Scientist: The target is a P-II family nitrogen regulator from Nitrososphaerota.

Target sequence: MKRMEIIIPDRRLHDVSEILKDANTGGMSCYRIEGRGKVKAEAVSVGRGTMRYKPEFIPRTKVEVVVKDEQVEDLIKNLREKLGDNIGGKIFVTDVAMAVDLTTGNREESAI

Starting nanobody, numbered sequentially along the chain: QVQLQESGGGLEQPGGSLRLSCATSGVIEGLFGVGWYRQAPGKQRELVATFFSGNRAEYADFVEGRFTISRDNAKNTVYLQMNGLRPEDTAVYYCHAWVIGRRDGYLREYWGQGTQVTVSS

The two are predicted to dock like this:
């Protein structure tokens, strides 16, 4: 089993959800994060004019889902194709040693 | 059960204004995001404007400052003020919400039934 962490602009959450639903993945969860990347500062105007700085931290949505090992590469491919090259974002994939459904006691793939 | 009910659609002239309302009920403390999508005939549904939890409003580029999303937390209602209407804004407008499930913590999306906005040419 793999845990996928998908970091995207908030407005793209629907696109990610559709891809995960089409792959018949388990439930997904999410939360808001603020990230800092390598961004050149833009000037911010104060007073009579407007100069802009990009914020040091940029809001993003992190989506989390546990999937079967064999789904990971196809999901990455489909996510990249749908989301395009310009959005910025990351996908982290980590091993899941164990999953347990607290209600049923089901384990591993039967828990997700 | 989460329920979304839109109102306020109708027929307008170019340059006119409409205010859409979306009454939300069912689960308020799990609300992760709420906003508006639209679907014109023969086109895919597209984002118009959204609030995400605690964040300022976000708008699609085509809005060009003409629409304003707002909410009244006391009434559990989200509004879309639409000014400077154009014939291209003709579509069914849907209220949309992201809700975190109370029992499993999973994020789910919900849609209203839609309200028609028609801008004459």
């Amino acid at each position: 089993m793999k845990r996928m962490e998908i970091i995207i602009p908030d407005r793209r959450l629907h696109d990610v959800s559709e891809i995960l639903k089409d792959a018949n993945t388990g439930g997904m969860s999410c939360y808001r994060i603020e990230g800092r990347g390598k961004v050149k500062a833009e000037a911010v105007s104060v007073g009579r004019g407007t100069m802009r700085y990009k914020p040091e931290f940029i809001p993003r949505t992190k989506v989390e889902v546990v999937v079967k090992d064999e789904q990971v590469e196809d999901l990455i491919k489909n996510l990249r194709e749908k989301l395009g090259d310009n959005i910025g974002g990351k996908i982290f994939v980590t091993d899941v040693a164990m999953a347990v459904d607290l209600t049923t006691g089901n384990r591993e793939e039967s828990a997700i | 059960q989460v329920q979304l009910q839109e109102s306020g659609g109708g027929l307008e002239q170019p340059g006119g204004s409409l205010r859409l309302s979306c009454a939300t009920s069912g689960v308020i403390e799990g609300l992760f995001g709420v906003g508006w999508y639209r679907q014109a005939p023969g086109k895919q549904r597209e984002l118009v404007a959204t609030f995400f939890s605690g964040n300022r409003a976000e708008y699609a580029d085509f809005v060009e400052g003409r629409f304003t999303i707002s909410r009244d937390n006391a009434k559990n209602t989200v509004y879309l003020q639409m000014n400077g209407l154009r014939p291209e804004d003709t579509a069914v407008y849907y209220c949309h919400a992201w809700v975190i499930g109370r029992r499993d913590g999973y994020l789910r999306e919900y849609w209203g039934q839609g309200t028609q906005v028609t801008v004459s040419s």

Every structure and outcome here comes from a model's predictions, and none from an experiment.

What does F52G/Y106H/L107Q do to the nanobody?

Colleague: It is predicted to diminish binding. In the starting design, F52 in CDR2 rests against the target's D10 and R32. In CDR3, Y106 lies on target G27 and M28, and L107 touches L13, M28 and C30. The variant has no reliable pose. Losing a ring and making CDR3 more polar could both cost packing, but the effects can't be separated.

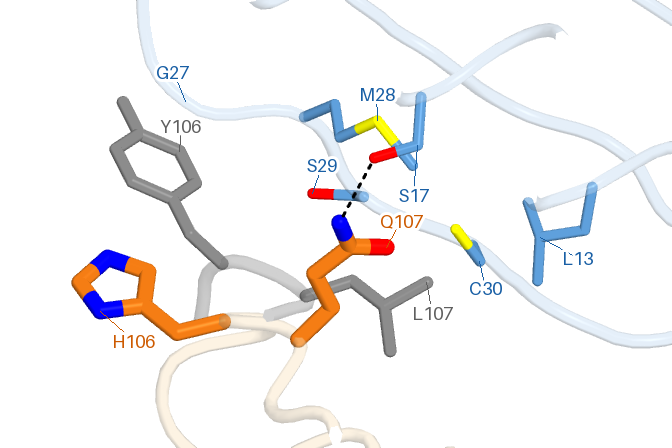
L107Q and Y106H near target L13, G27, M28 and C30, with old side chains gray, new ones orange and target residues blue. Here and below, any dashes link polar atoms that lie close in one sampled model; the text goes by what most predictions agree on, which may be fewer bonds.

Scientist: And E58D/W98F/Y106N on the starting design?

Colleague: Predicted binding diminishes, and the model can't place the binder with confidence. E58 in CDR2 sits near the target's similarly charged D10, and aspartate keeps that charge. W98 in CDR3 covers target L13, H14, S17 and M28. Its ring shrinks while the one at 106 disappears, so no single replacement can be blamed.

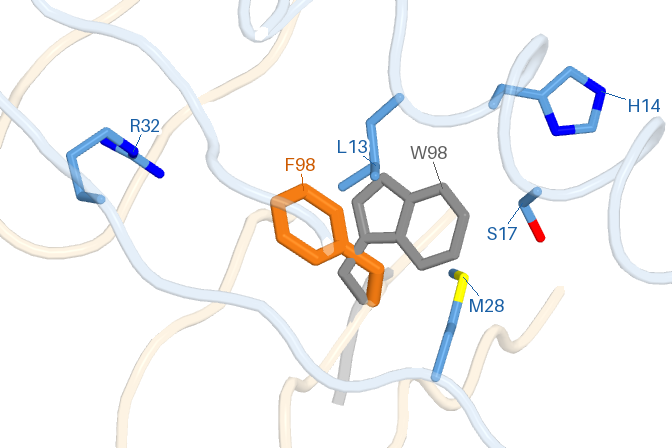
W98F laid onto the earlier pose, beside target L13, H14, S17 and M28.

Scientist: What about Y106F/L107A, both in CDR3?

Colleague: That pair is predicted to boost binding, and it becomes the current lead. F106 lies on target G27 and M28 as tyrosine did. A107 gives up leucine's packing but keeps the backbone hydrogen bond to target M28, and the binder's F52 loses touch with target R32. Those contacts don't explain the gain, though they suggest 107 can do its job through the main chain.

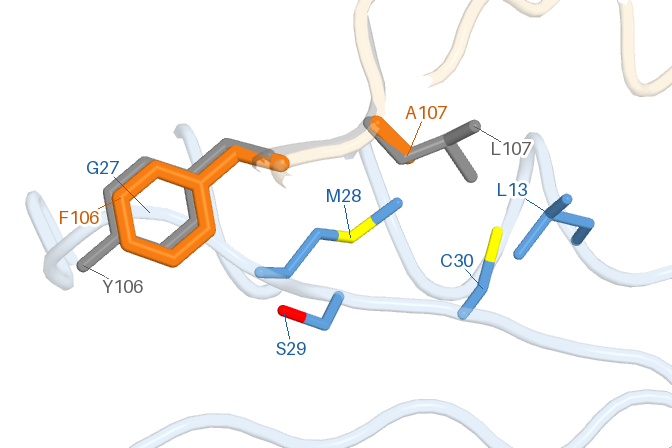
L107A and Y106F with target L13, G27, M28 and C30.

Scientist: Starting from that lead, how does F52I/E109R fare?

Colleague: It is predicted to diminish binding sharply, with no dependable pose. In the lead, F52 touches target D10, and E109 in CDR3 hydrogen-bonds to H14 and S17 on a target helix. Arginine might seem suited to the target's nearby E18, but it can't accept hydrogen bonds as glutamate does. The isoleucine may contribute too.

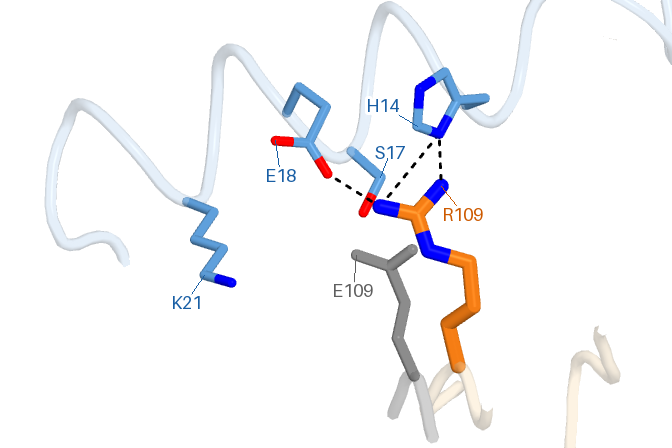
E109R beside target H14, S17, E18 and K21.

Scientist: Suppose the binder takes S53P/F106Y.

Colleague: Predicted binding diminishes greatly, and the pose is uncertain. S53 in CDR2 only grazes target R32, but proline would restrict the loop's backbone. Tyrosine puts a hydroxyl back on the ring lying over target G27 and M28. The starting design accommodates that tyrosine, so I suspect the proline, without being able to isolate it.

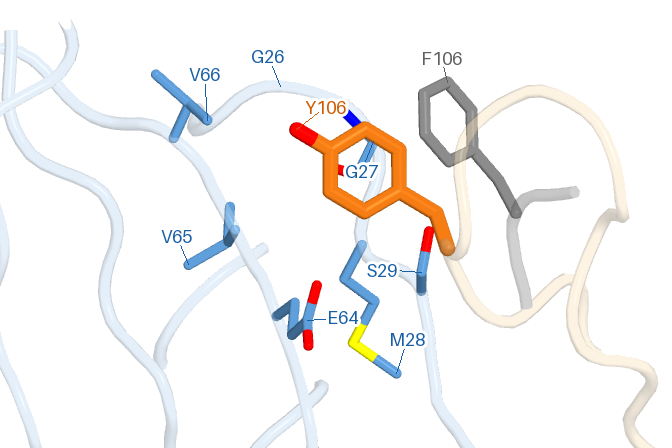
F106Y laid onto the earlier pose, near target G27, M28, S29 and E64.

Scientist: What happens with F106P alone?

Colleague: The model predicts greatly diminished binding and settles on no pose. Proline removes the aromatic face from target G27 and M28, where the absence of a glycine side chain lets a flat ring come close. It may also distort the neighboring backbone bond from binder A107 to target M28.

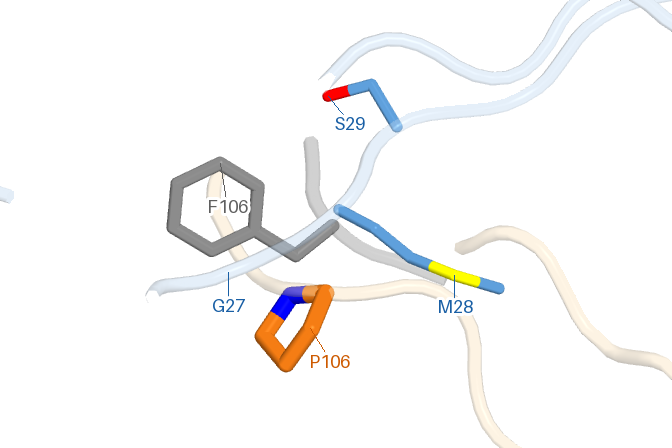
F106P with target G27, M28 and S29.

Scientist: How about F32N/F52L/G105A, one in each CDR?

Colleague: Together they are predicted to diminish binding. The lead's F32 spreads across target L13, C30, Y31, R32 and T61, a patch that a small polar asparagine would probably cover poorly. F52 touches target D10, and G105 makes a backbone hydrogen bond to target S29. With no trustworthy new pose, I can't say which is disturbed.

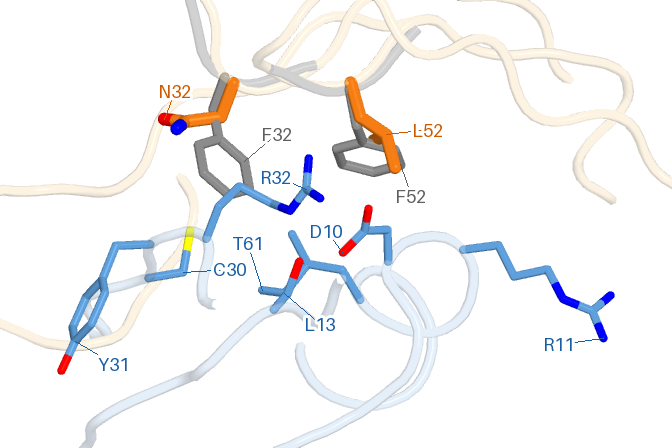
F32N and F52L laid onto the earlier pose, near target D10, L13, C30, Y31 and R32.

Scientist: And F52L/R56P/E109Q?

Colleague: Binding is expected to diminish, and the binder's placement is unresolved. R56 in CDR2 forms a salt bridge with target D10, though it also lies near the positive R32. Proline removes that charge and stiffens the loop. Leucine changes the packing on D10, and glutamine may alter the hydrogen bonds from 109 to target H14 and S17. Any could matter.

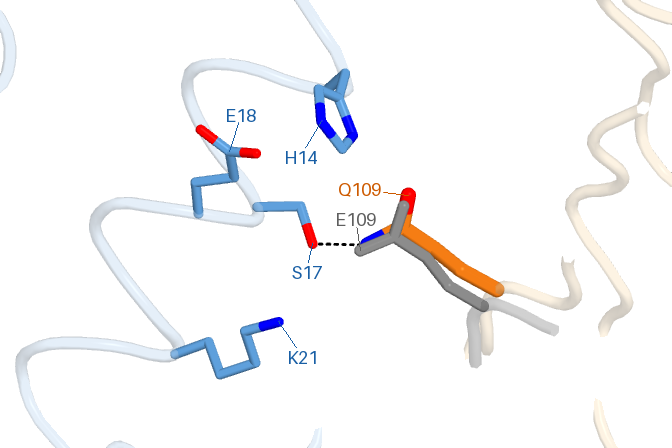
E109Q near target H14, S17, E18 and K21.

Scientist: What does the single replacement A107W do?

Colleague: It is predicted to diminish binding severely, leaving no convincing pose. A107's backbone bond holds it close to target M28. Leucine fits there in the starting design, but a rigid indole is probably too bulky to let the two backbones meet.

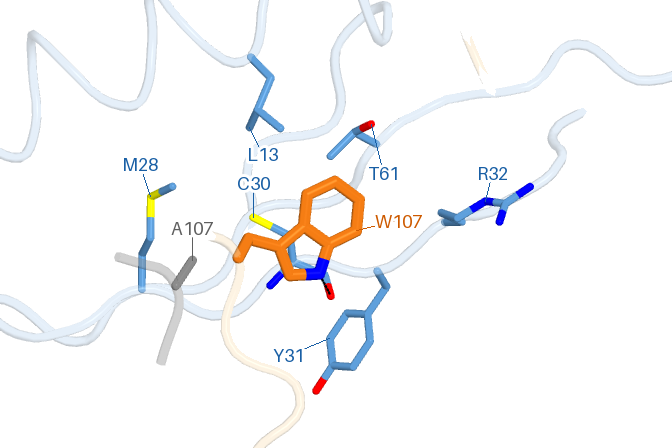
A107W among target L13, M28, C30 and T61.

Scientist: Where does F106T/E109Q land?

Colleague: Far below the lead, with predicted binding much diminished and the pose in doubt. Threonine offers no broad face for target G27 and M28, while glutamine neutralizes the group that bonds to target H14 and S17. Separate parts of the CDR3 contact change at once, and either could be responsible.

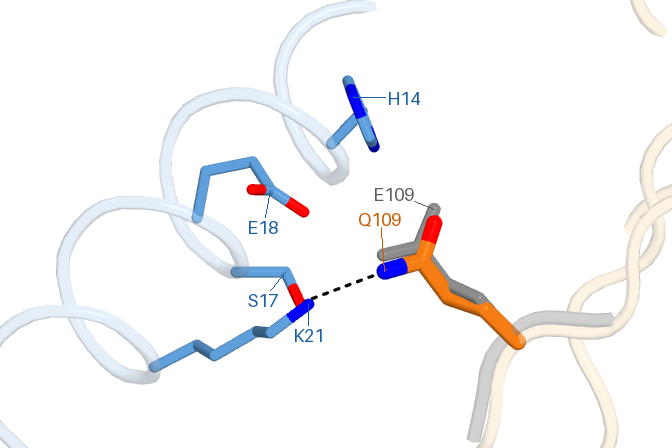
E109Q with target H14, S17, E18 and K21.

Scientist: What if the only change is F32L, in CDR1?

Colleague: That is predicted to diminish binding, and no clear pose emerges. Leucine is still hydrophobic, but it is smaller and branched. I infer that the patch formed by target L13, C30, Y31, R32 and T61 favors a ring's reach and shape.

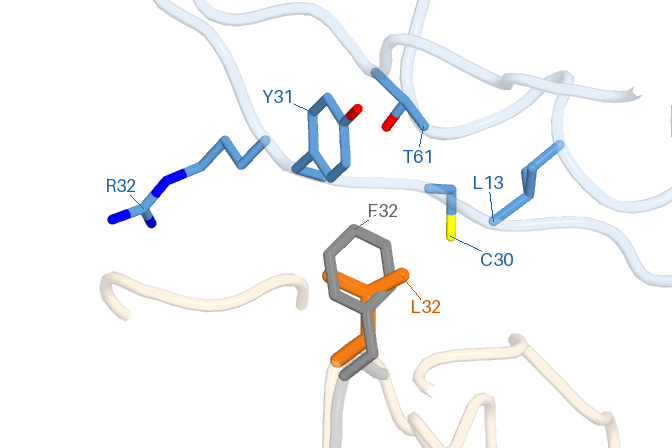
F32L beside target L13, C30, Y31, R32 and T61.

Scientist: And F106T/A107S in CDR3?

Colleague: The prediction is heavily diminished binding, without a credible pose. Serine could in principle keep the backbone bond to target M28, though it brings a hydroxyl toward a fairly nonpolar spot. Both designs with T106 fall steeply, which points toward the missing ring, although each carries another replacement.

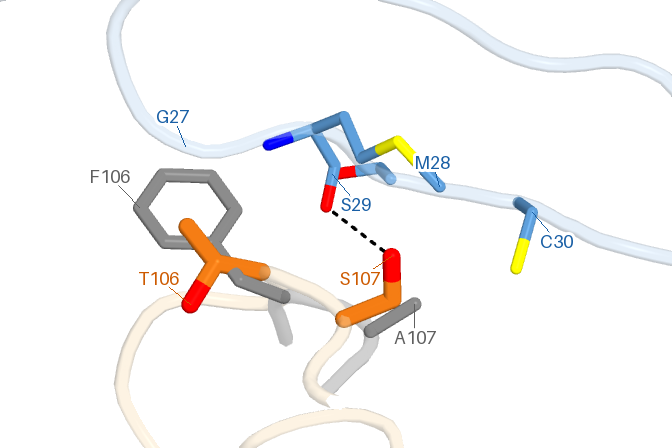
A107S and F106T with target G27, M28, S29 and C30.

Scientist: How does the binder respond to F32L/F106L?

Colleague: Its predicted binding diminishes, and its position is again uncertain. Leucines replace the ring on the target's L13 and C30 patch and the ring on G27 and M28. F32L is unfavorable by itself, so this says little about leucine at 106.

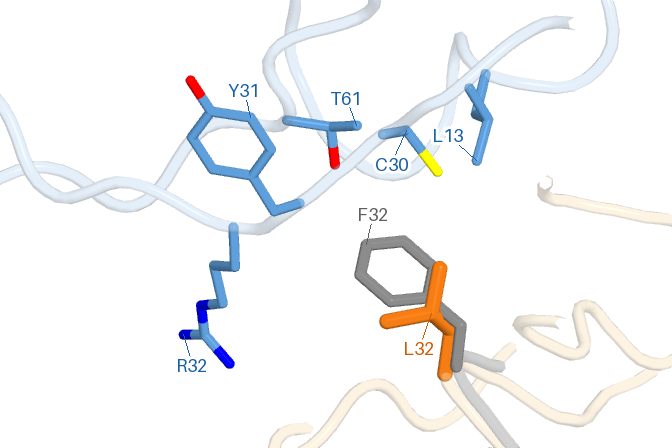
F32L against target L13, C30, Y31, R32 and T61.

Scientist: What about F32S?

Colleague: Serine is predicted to diminish binding, with no well-defined pose. It would leave much of the surface around target L13, C30 and Y31 uncovered. Both a nonpolar and a polar substitute now fall short on their own, suggesting the phenylalanine ring itself matters.

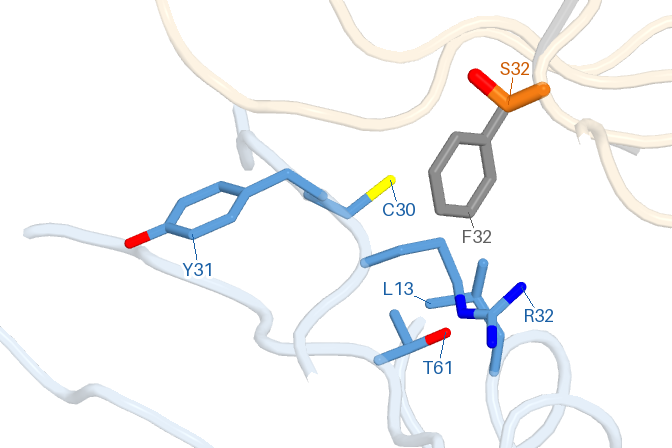
F32S laid onto the earlier pose, near target L13, C30, Y31, R32 and T61.

Scientist: What comes of R56A in CDR2?

Colleague: It is predicted to boost binding and becomes the current lead. Alanine makes no lasting target contact, so the salt bridge to D10 goes, along with the repulsion from target R32. The binder's N55 now hydrogen-bonds to D10, F52 reaches target L13, and E58 is no longer close to D10's like charge. That relief and resettling apparently outweigh the salt bridge.

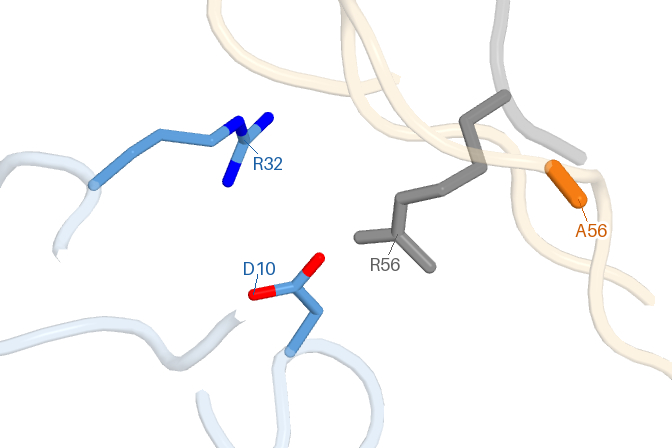
R56A with target D10 and R32.

Scientist: With A56 in place, what does G33R in CDR1 do?

Colleague: Predicted binding diminishes. Glycine has no steady contact, whereas arginine presses against target D10 without forming a salt bridge. The binder's E109 gains packing on target H14, but Y37 loses it, F52 leaves target L13, and N55 loses its bond to D10. The long side chain seems to crowd its surroundings.

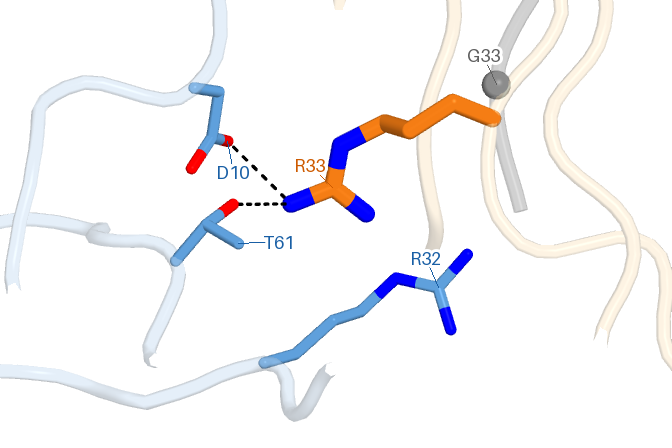
G33R near target D10, R32 and T61.

Scientist: And I28S/W98F on the R56A lead?

Colleague: The model predicts a boost in binding, making this the current lead. Binder position 28, in CDR1, has no steady target contact before or after. F98 keeps target L13, H14 and S17 but lets go of M28. The binder's E109 now packs against H14 and S17 and hydrogen-bonds to S17, leaving both the repulsion from target E18 and a salt bridge with K21. The smaller ring may let CDR3 settle against the helix, though I28S could contribute.

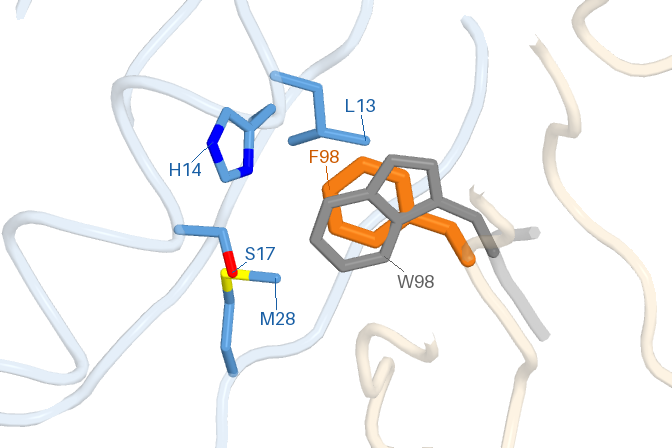
W98F beside target L13, H14, S17 and M28.

Scientist: What happens when that lead takes G33R/F52T/Y59V?

Colleague: The combination is predicted to boost binding and takes over as the current lead. R33, in place of the contact-free glycine, forms a salt bridge with target D10 and a hydrogen bond to T61, despite lying near the target's R32. T52 still touches D10 but gives up L13, and position 59 in CDR2 stays clear of the target. The binder's S53 takes over from N55 in bonding to D10, and A107 gains target C30, while E109 loses its packing on S17.

G33R alone is unfavorable in the earlier design, so the smaller T52 may make room for it. That is an inference, because positions 28, 59 and 98 differ too.

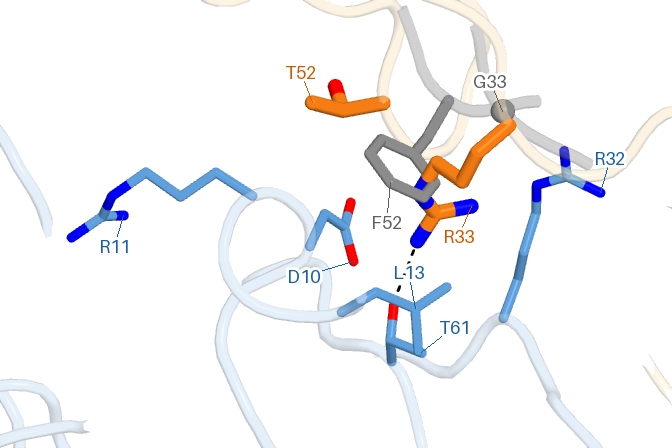
G33R and F52T with target D10, L13, R32 and T61.

Scientist: How does L31I/G54D compare with that lead?

Colleague: Predicted binding is essentially unchanged, so the lead stays. Either side chain at 31 in CDR1 only brushes target R32, and neither residue at 54 in CDR2 makes a steady contact. The binder's T52 gains a backbone bond to R32, while S53 loses its bonds to target D10 and E58 comes near that like charge. These shifts may roughly cancel.

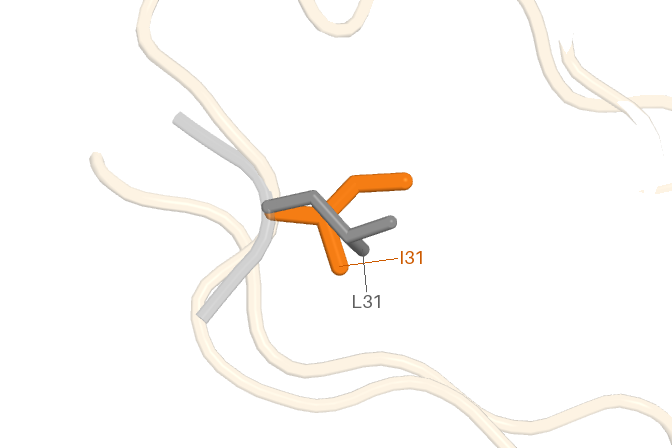
L31I, with no target residue close enough to be drawn.

Scientist: Which design is best overall?

Colleague: The one carrying I28S/G33R/F52T/R56A/Y59V/W98F/Y106F/L107A. It is predicted to bind far better than the start, with moderate confidence in the interface.

Final sequence: QVQLQESGGGLEQPGGSLRLSCATSGVSEGLFRVGWYRQAPGKQRELVATFTSGNAAEVADFVEGRFTISRDNAKNTVYLQMNGLRPEDTAVYYCHAFVIGRRDGFAREYWGQGTQVTVSS

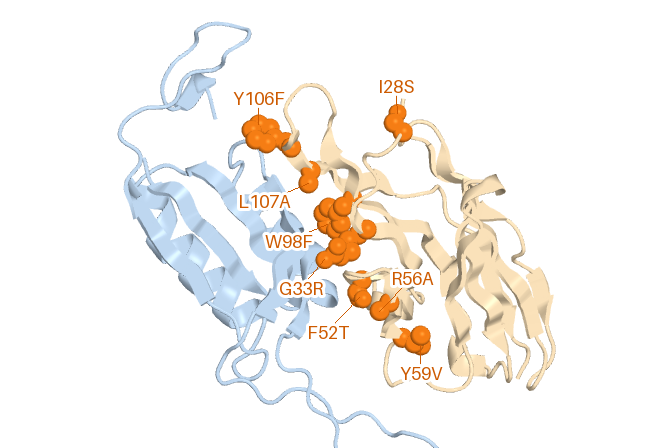
The whole final complex, with the target pale blue, the binder pale orange and side chains that differ from the start as orange spheres.

Scientist: So what does this target want from a binder?

Colleague: The predictions favor aromatic rings at three binder positions. F32 covers target L13, C30, Y31, R32 and T61, and F106 lies on G27 and M28. F98 sits against L13, H14 and S17, and reaches M28 again in the final model. A small residue at 107 suits the backbone bond to M28. E109 supplies hydrogen bonds to H14 and S17, while framework residues Y37 and W111 pack on H14 and L47 on R11.

Around target D10, they favor R33 together with a small T52 and a hydrogen-bonding S53, and alanine over arginine at 56. They disfavor leucine or serine at 32, proline at 106, tryptophan at 107, and adding R33 alone while F52 remains. Designs that replace E109 or put proline in CDR2 also fare poorly, though always alongside other replacements.